User: What chemical problem does this site on LYR motif-containing protein 9 pose for an antibody Fv?
Target: MVPIVGLIAKSAVNTPRLLYRYLFRCCDRLPEDAKGHYKHHVRQGFNSHEDETDPERIQQIIKKALEDADWILNKYKVETSS
Starting design: VH: QVQLQQPGAELVKPGASVKLSCKASGYTFTDFSMHWVKQRPGRGLEWIGRINTITGIAKYNEKFKSKATLTVDKPSSTAYMQLSSLTSEDSAVYYCARPQYYGVGGDNYWGQGTTVTVSS VL: QAVVTQESALTTSPGETVTLTCRSSTGAVAADYEYNWVQEKPDHLFTGLIGGNDDRMPGVPARFSGSLIGNKAALTITGAQTEDEAIYFCALYYNGILVFGGGTKLTVL

Structure prediction before any mutation:
Amino acid sequence: MVPIVGLIAKSAVNTPRLLYRYLFRCCDRLPEDAKGHYKHHVRQGFNSHEDETDPERIQQIIKKALEDADWILNKYKVETSS
Amino acid sequence: QVQLQQPGAELVKPGASVKLSCKASGYTFTDFSMHWVKQRPGRGLEWIGRINTITGIAKYNEKFKSKATLTVDKPSSTAYMQLSSLTSEDSAVYYCARPQYYGVGGDNYWGQGTTVTVSS
Amino acid sequence: QAVVTQESALTTSPGETVTLTCRSSTGAVAADYEYNWVQEKPDHLFTGLIGGNDDRMPGVPARFSGSLIGNKAALTITGAQTEDEAIYFCALYYNGILVFGGGTKLTVL
């Protein structure tokens, strides 16, 4: 959850569409020289899972992606909750 | 800056095959799948299929499964569609198109199309 | 194998607001169904306008907006211009496949 900025609370991210929007907003908070790298990573992740249709597996992927995003934001000292 | 380059025209004989190309530039080819669309006058747009540019696995509209074969060449950032056993019904303009992003997809960047004419 | 239905033709005037609609045969406006809008101008010039129901593509004028209204997707042109005369295709993206509507011919008189 990004209570001070985001249009989408982290706890509300439960679909691939909401995850995509959330992750791109996270990327926009990174330093300029890291934005392109992580946006590419997000696009690659979505493309690699394009054919996934199992609802339970989709939720596992979303959960993992949100955890990874928290780790990356912390690495770059970006506030994830305040 | 996103560009999808297609040859303008192909003239082919009934019963033959043709391989259409779509060269992508201005973005990372493996970030997005590639879609192919058929347009005939008065018939609107028909989605032929898409190919995953990471895995090379394609998904087809059932109508086109025996007609079209999608492939990619990652090193050249080029997608291909082969149309087999051509008939007059295959005379059309064929587009490659790239979605903006997964899960919110739809073809937002289009090639200029290749006009395929099947004539005896 | 949804069928996507659009108005065949609409007429508007410069400065008017016009709304084009798009409906799937399944009647669903589900979270995993995504409607997209593409404009065709003469000489096979295709431009993506709206992705993901409501995301305007880069470079698309602000007068174009996408929304979901009831069980339909909608493309609204607020203050139509003569250059907006075109054919507008709705496309439904679901389960990794794409289904086009028949297209709406918009005339601006």

Reply: The surface is largely helical and polar, with mixed charge. Target R17, R21 and R43 are basic, E50 and D51 are acidic, and Q44 and N47 offer amides, while P16, Y20 and F46 provide nonpolar surface. A binder has to replace the water it strips from polar groups with suitable partners. All structures and binding effects here are a model's predictions, and none is measured. Numbering is sequential along each chain.

User: How would you classify the first step, heavy D31->L and Y101->W with light A31->T?

Reply: Affinity-reducing, by prediction. In the starting design, heavy D31 hydrogen-bonds to target H40 and Q44 and rests against R43, heavy Y101 lies against target Y20, and light A31 has no stable contact. The variant cannot be placed reliably. Leucine cannot make the aspartate's side-chain bonds, which may matter, but the mutations are not tested separately.

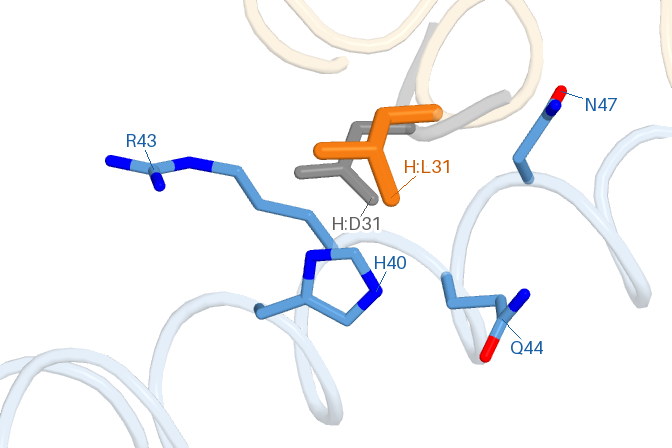
Heavy D31->L beside target H40, R43, Q44 and N47, with the old side chain gray, the new one orange and target residues blue. The close-ups each come from a single predicted structure, whose polar contacts are dashed; the text goes by what most predictions agree on, which may be fewer bonds.

User: Does light D54->L strengthen or weaken the complex?

Reply: It is predicted to do neither, so the starting design remains the current lead. Leucine gives up the salt bridges to target R17 and R21, and the backbone bond from light G52 to R17 also goes. These links apparently add little, perhaps because water competes well for the charges.

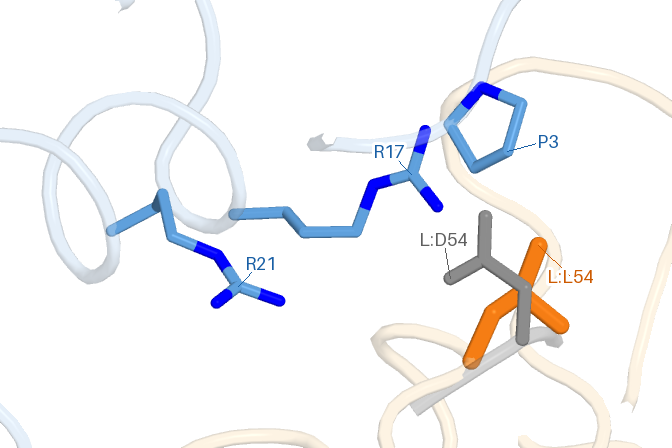
Light D54->L with target P3, R17 and R21.

User: Does the variant with heavy S33->A, R50->K and G103->N lose affinity?

Reply: Yes, the predicted loss is large. In the current lead, heavy S33 hydrogen-bonds to target E50, heavy R50 forms salt bridges with E50 and D51, and heavy G103 only grazes target R17. No dependable pose emerges for the variant. Alanine lacks the hydroxyl, and lysine keeps the charge without arginine's broad bonding group, so the hold on the acidic pair may suffer. The asparagine could also contribute.

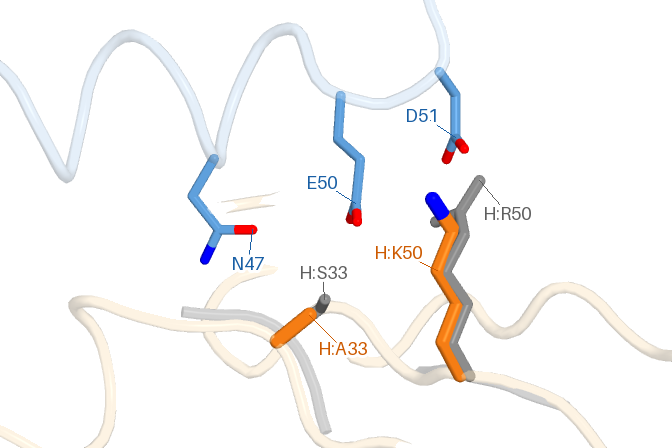
Heavy R50->K and S33->A, laid onto the earlier design's pose, with target N47, E50 and D51.

User: Can heavy R50->Y and Y101->T with light N53->V out-bind the current lead?

Reply: No, it is expected to fall short. The mutations remove the charge facing target E50 and D51, shrink the side chain on target Y20, and replace light N53, which just brushes target R17. The new contacts are uncertain. Both variants lacking heavy R50 fare worse, which suggests the arginine matters, though neither isolates it.

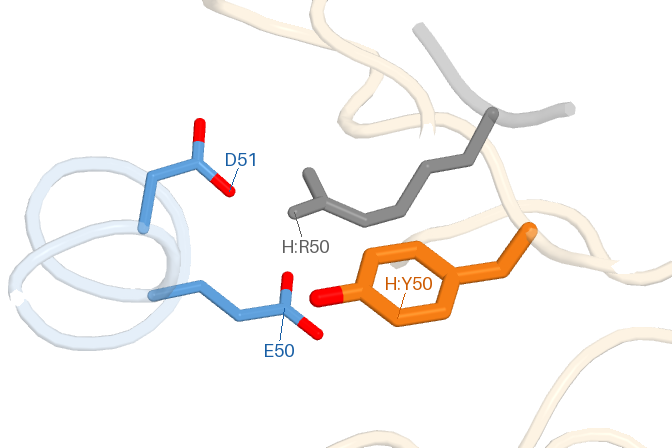
Heavy R50->Y with target E50 and D51.

User: Would you keep light G52->V or drop it?

Reply: Either way; predicted binding hardly shifts, and the current lead stays. Glycine's backbone hydrogen bond to target R17 gives way to valine resting against that arginine. The exchange seems about even.

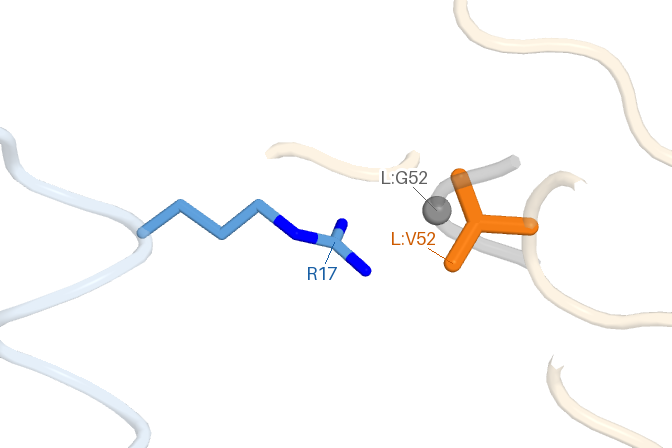
Light G52->V with target R17.

User: How would you classify heavy Q100->F and Y101->R with light G96->L?

Reply: Affinity-enhancing in the model, and all three enter the current lead. Heavy Q100 only skims target Y20, and F100 makes no lasting contact. Heavy R101 lies against Y20 as the tyrosine does, an arrangement that suits arginine's flat charged group. Light L96 reaches target D51, where glycine touches nothing. That added contact may help, but no single mutation can take the credit.

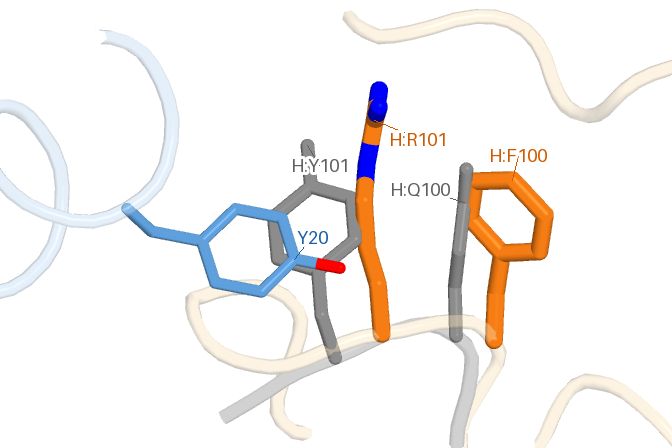
Heavy Y101->R and Q100->F with target Y20.

User: Do heavy S33->K, I54->Y and Y102->A together strengthen or weaken the complex?

Reply: They are predicted to weaken it greatly, so the current lead stands. There, heavy S33 bonds to target E50, heavy I54 fits against target Q44, N47 and S48, and heavy Y102 covers target P16, Y20 and F46. The variant's position is unresolved. Alanine cannot cover that nonpolar patch, and the two larger residues may crowd their neighbours, even though lysine's charge complements E50.

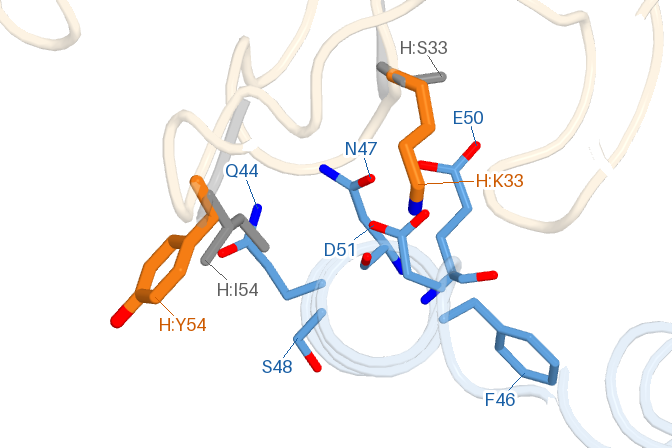
Heavy I54->Y and S33->K, laid onto the earlier design's pose, with target Q44, F46, N47, S48, E50 and D51.

User: Does heavy N52->Q lose affinity?

Reply: Yes, computed affinity drops sharply. Heavy N52 hydrogen-bonds to both the backbone and side chain of target N47, and to E50. Glutamine carries the same amide one carbon farther out, yet the model finds no convincing pose. The network probably needs an amide at just the right reach.

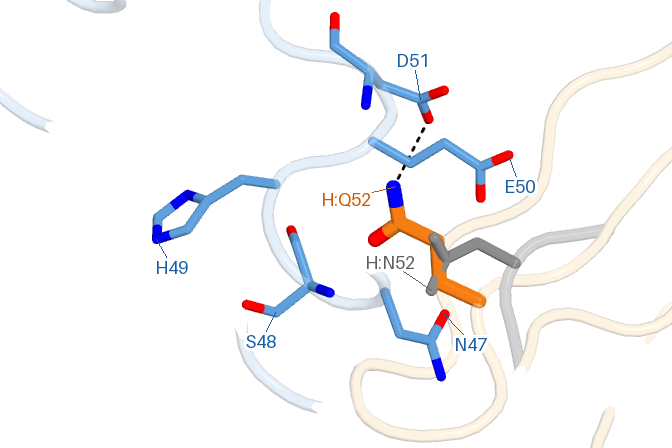
Heavy N52->Q with target N47, S48, H49, E50 and D51.

User: Can heavy A58->V with light E34->D and I97->L out-bind the current lead?

Reply: Yes, it is predicted to, and all three carry forward. Heavy 58 and light 97 have no consistent target contact before or after. Light E34 forms a salt bridge with target R17 in the previous lead, while the shorter D34 hardly reaches it. Meanwhile heavy I57 comes to rest against target D51. The neighbouring valine might reposition that loop, but the contacts do not establish the cause of the gain.

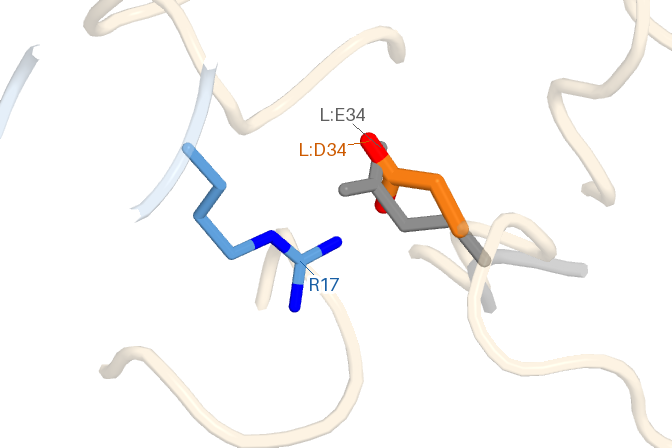
Light E34->D with target R17.

User: Would you keep heavy R101->F or drop it?

Reply: Keep it; predicted binding improves, making this the current lead. Arginine lies against target Y20, whereas phenylalanine has no persistent target contact. Elsewhere, target R21 gains a backbone hydrogen bond from light G52 and a salt bridge with light D54, while heavy I54 loses touch with target Q44. The benefit looks indirect: removing a positive charge near the target's arginines may let the light chain settle against them.

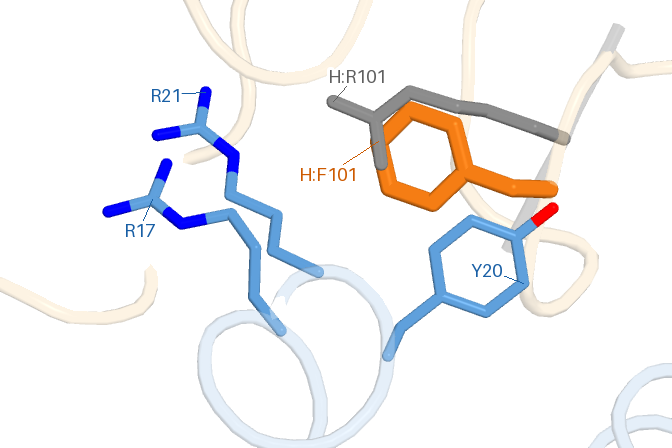
Heavy R101->F with target R17, Y20 and R21.

User: How would you classify heavy D31->S, S33->G and N52->I?

Reply: Strongly affinity-reducing, by prediction, so none is kept. In the current lead these residues hydrogen-bond to target H40, Q44, N47 and E50. Serine is shorter than aspartate and uncharged, and neither glycine nor isoleucine offers a side-chain hydrogen bond. With no trustworthy pose, damage to the polar network is a likely explanation, but each mutation's share is unknown.

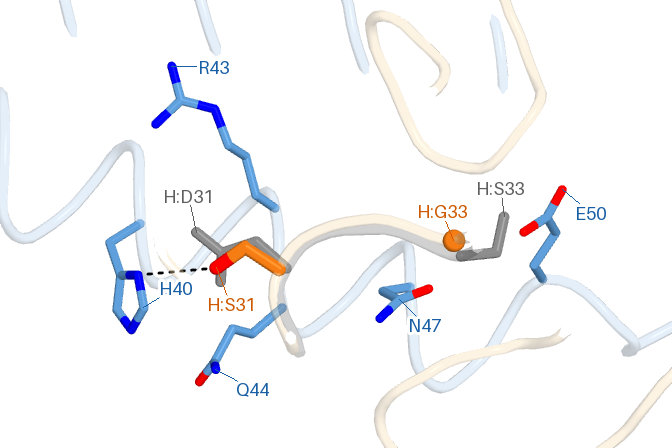
Heavy D31->S and S33->G with target H40, R43, Q44, N47 and E50.

User: Do heavy T30->L, F32->M and Y102->S strengthen or weaken the complex?

Reply: They weaken the modelled complex and are left out. Heavy L30 retains the backbone bond to target N47 but loses threonine's bonds to Q44. Heavy M32 rests on target R43, as phenylalanine does. Heavy S102 no longer reaches target P16, Y20 or F46. The changes at 30 and 102 are both plausible causes.

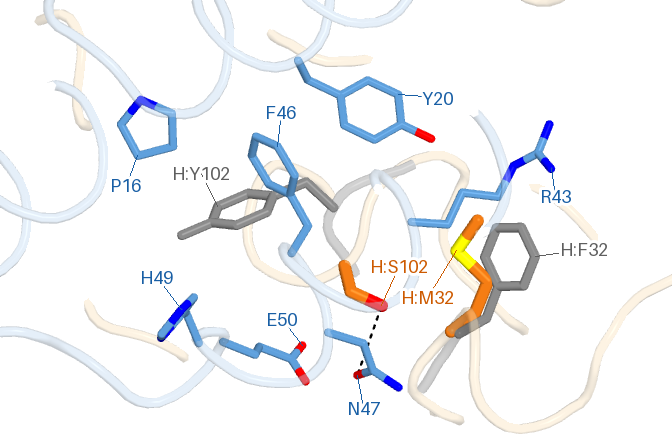
Heavy Y102->S and F32->M with target P16, Y20, R43, F46, N47, H49 and E50.

User: Does heavy F101->K lose affinity?

Reply: Yes, predicted affinity falls, and phenylalanine stays. Unlike F101, heavy K101 engages the target, through a backbone hydrogen bond to R43. Heavy N52, I54 and Y102 also gain contact with target N47, Q44 and F24, respectively, so the added contacts do not explain the result. Phenylalanine beats both lysine and arginine in direct comparisons, suggesting that positive charge here carries a cost. Arginine's earlier success comes alongside other mutations that could mask it.

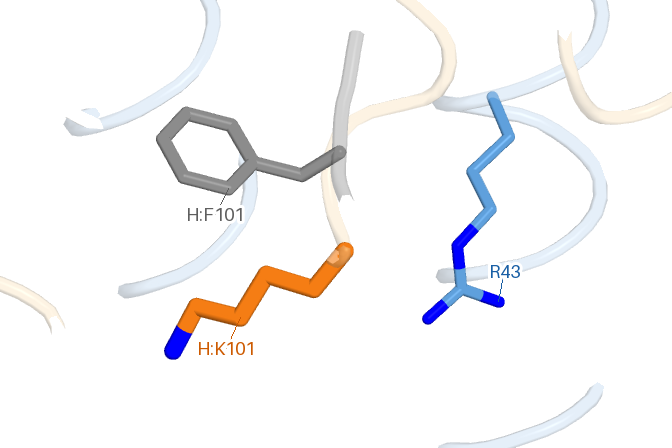
Heavy F101->K, with the old binder laid onto the new pose, beside target R43.

User: Can heavy T30->L alone out-bind the current lead?

Reply: No, it falls short in the prediction. The backbone bond to target N47 survives, but both the side-chain and backbone bonds to Q44 go, as does light G52's bond to target R21. Threonine's small, hydroxyl-bearing side chain appears to suit Q44 better. This mutation may therefore explain at least part of the loss in the combination with M32 and S102.

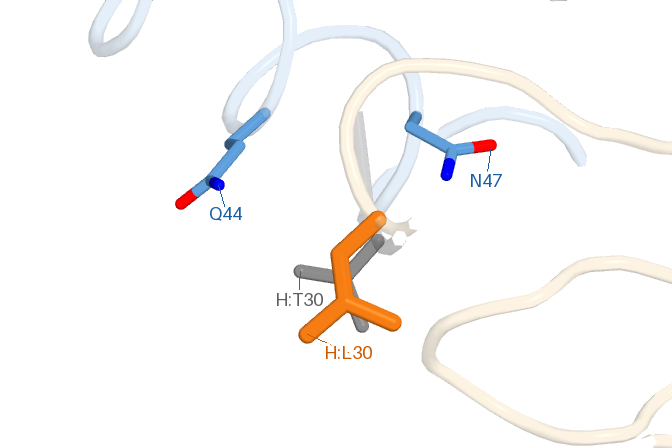
Heavy T30->L with target Q44 and N47.

User: Would you keep heavy I54->L or drop it?

Reply: Drop it; predicted binding suffers. Both isomers sit against target N47 and S48, but with leucine the neighbouring heavy T53 loses its hydrogen bond to N47. Isoleucine's branch close to the backbone may help hold this loop in position.

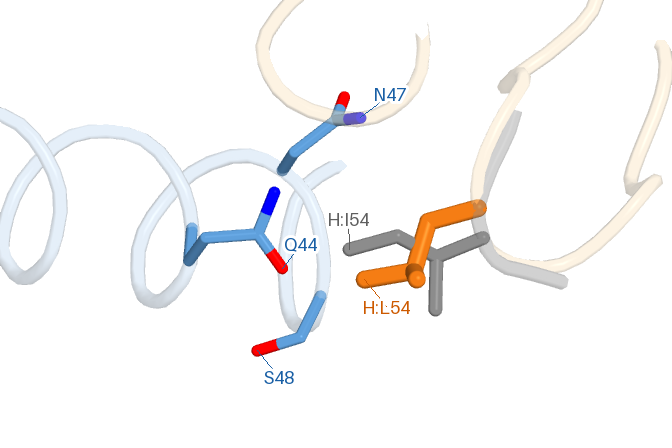
Heavy I54->L with target Q44, N47 and S48.

User: Which design comes out best overall?

Reply: The one carrying heavy A58->V, Q100->F and Y101->F, and light E34->D, G96->L and I97->L. It is predicted to bind far better than the start, with moderate confidence in the interface.
Final design: VH: QVQLQQPGAELVKPGASVKLSCKASGYTFTDFSMHWVKQRPGRGLEWIGRINTITGIVKYNEKFKSKATLTVDKPSSTAYMQLSSLTSEDSAVYYCARPFFYGVGGDNYWGQGTTVTVSS VL: QAVVTQESALTTSPGETVTLTCRSSTGAVAADYDYNWVQEKPDHLFTGLIGGNDDRMPGVPARFSGSLIGNKAALTITGAQTEDEAIYFCALYYNLLLVFGGGTKLTVL

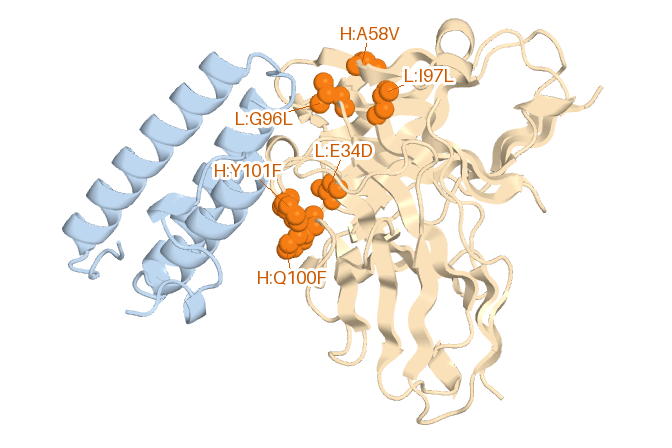
The whole final complex, with the target pale blue, the binder pale orange and side chains that differ from the start as orange spheres.

User: What does this target want from a binder?

Reply: The predictions favor a precisely fitted heavy-chain network around target Q44, N47 and E50. Single mutations support asparagine at heavy 52, threonine at heavy 30 and isoleucine at heavy 54, beside T53 and its bond to N47. Combined mutations suggest, less firmly, keeping heavy D31 for target H40 and Q44, the small hydroxyl of heavy S33 for E50, heavy R50 for the acidic pair, and the ring of heavy Y102 over P16, Y20 and F46.

The light-chain contacts with target R17 and R21 look more forgiving, and the gains come from positions outside the polar network, often without direct contact. At heavy 101, the predictions favor phenylalanine over a positive side chain. They argue against replacing the network's hydrogen-bonding residues with nonpolar ones, and against assuming that a near match, such as glutamine for asparagine or leucine for isoleucine, will fit.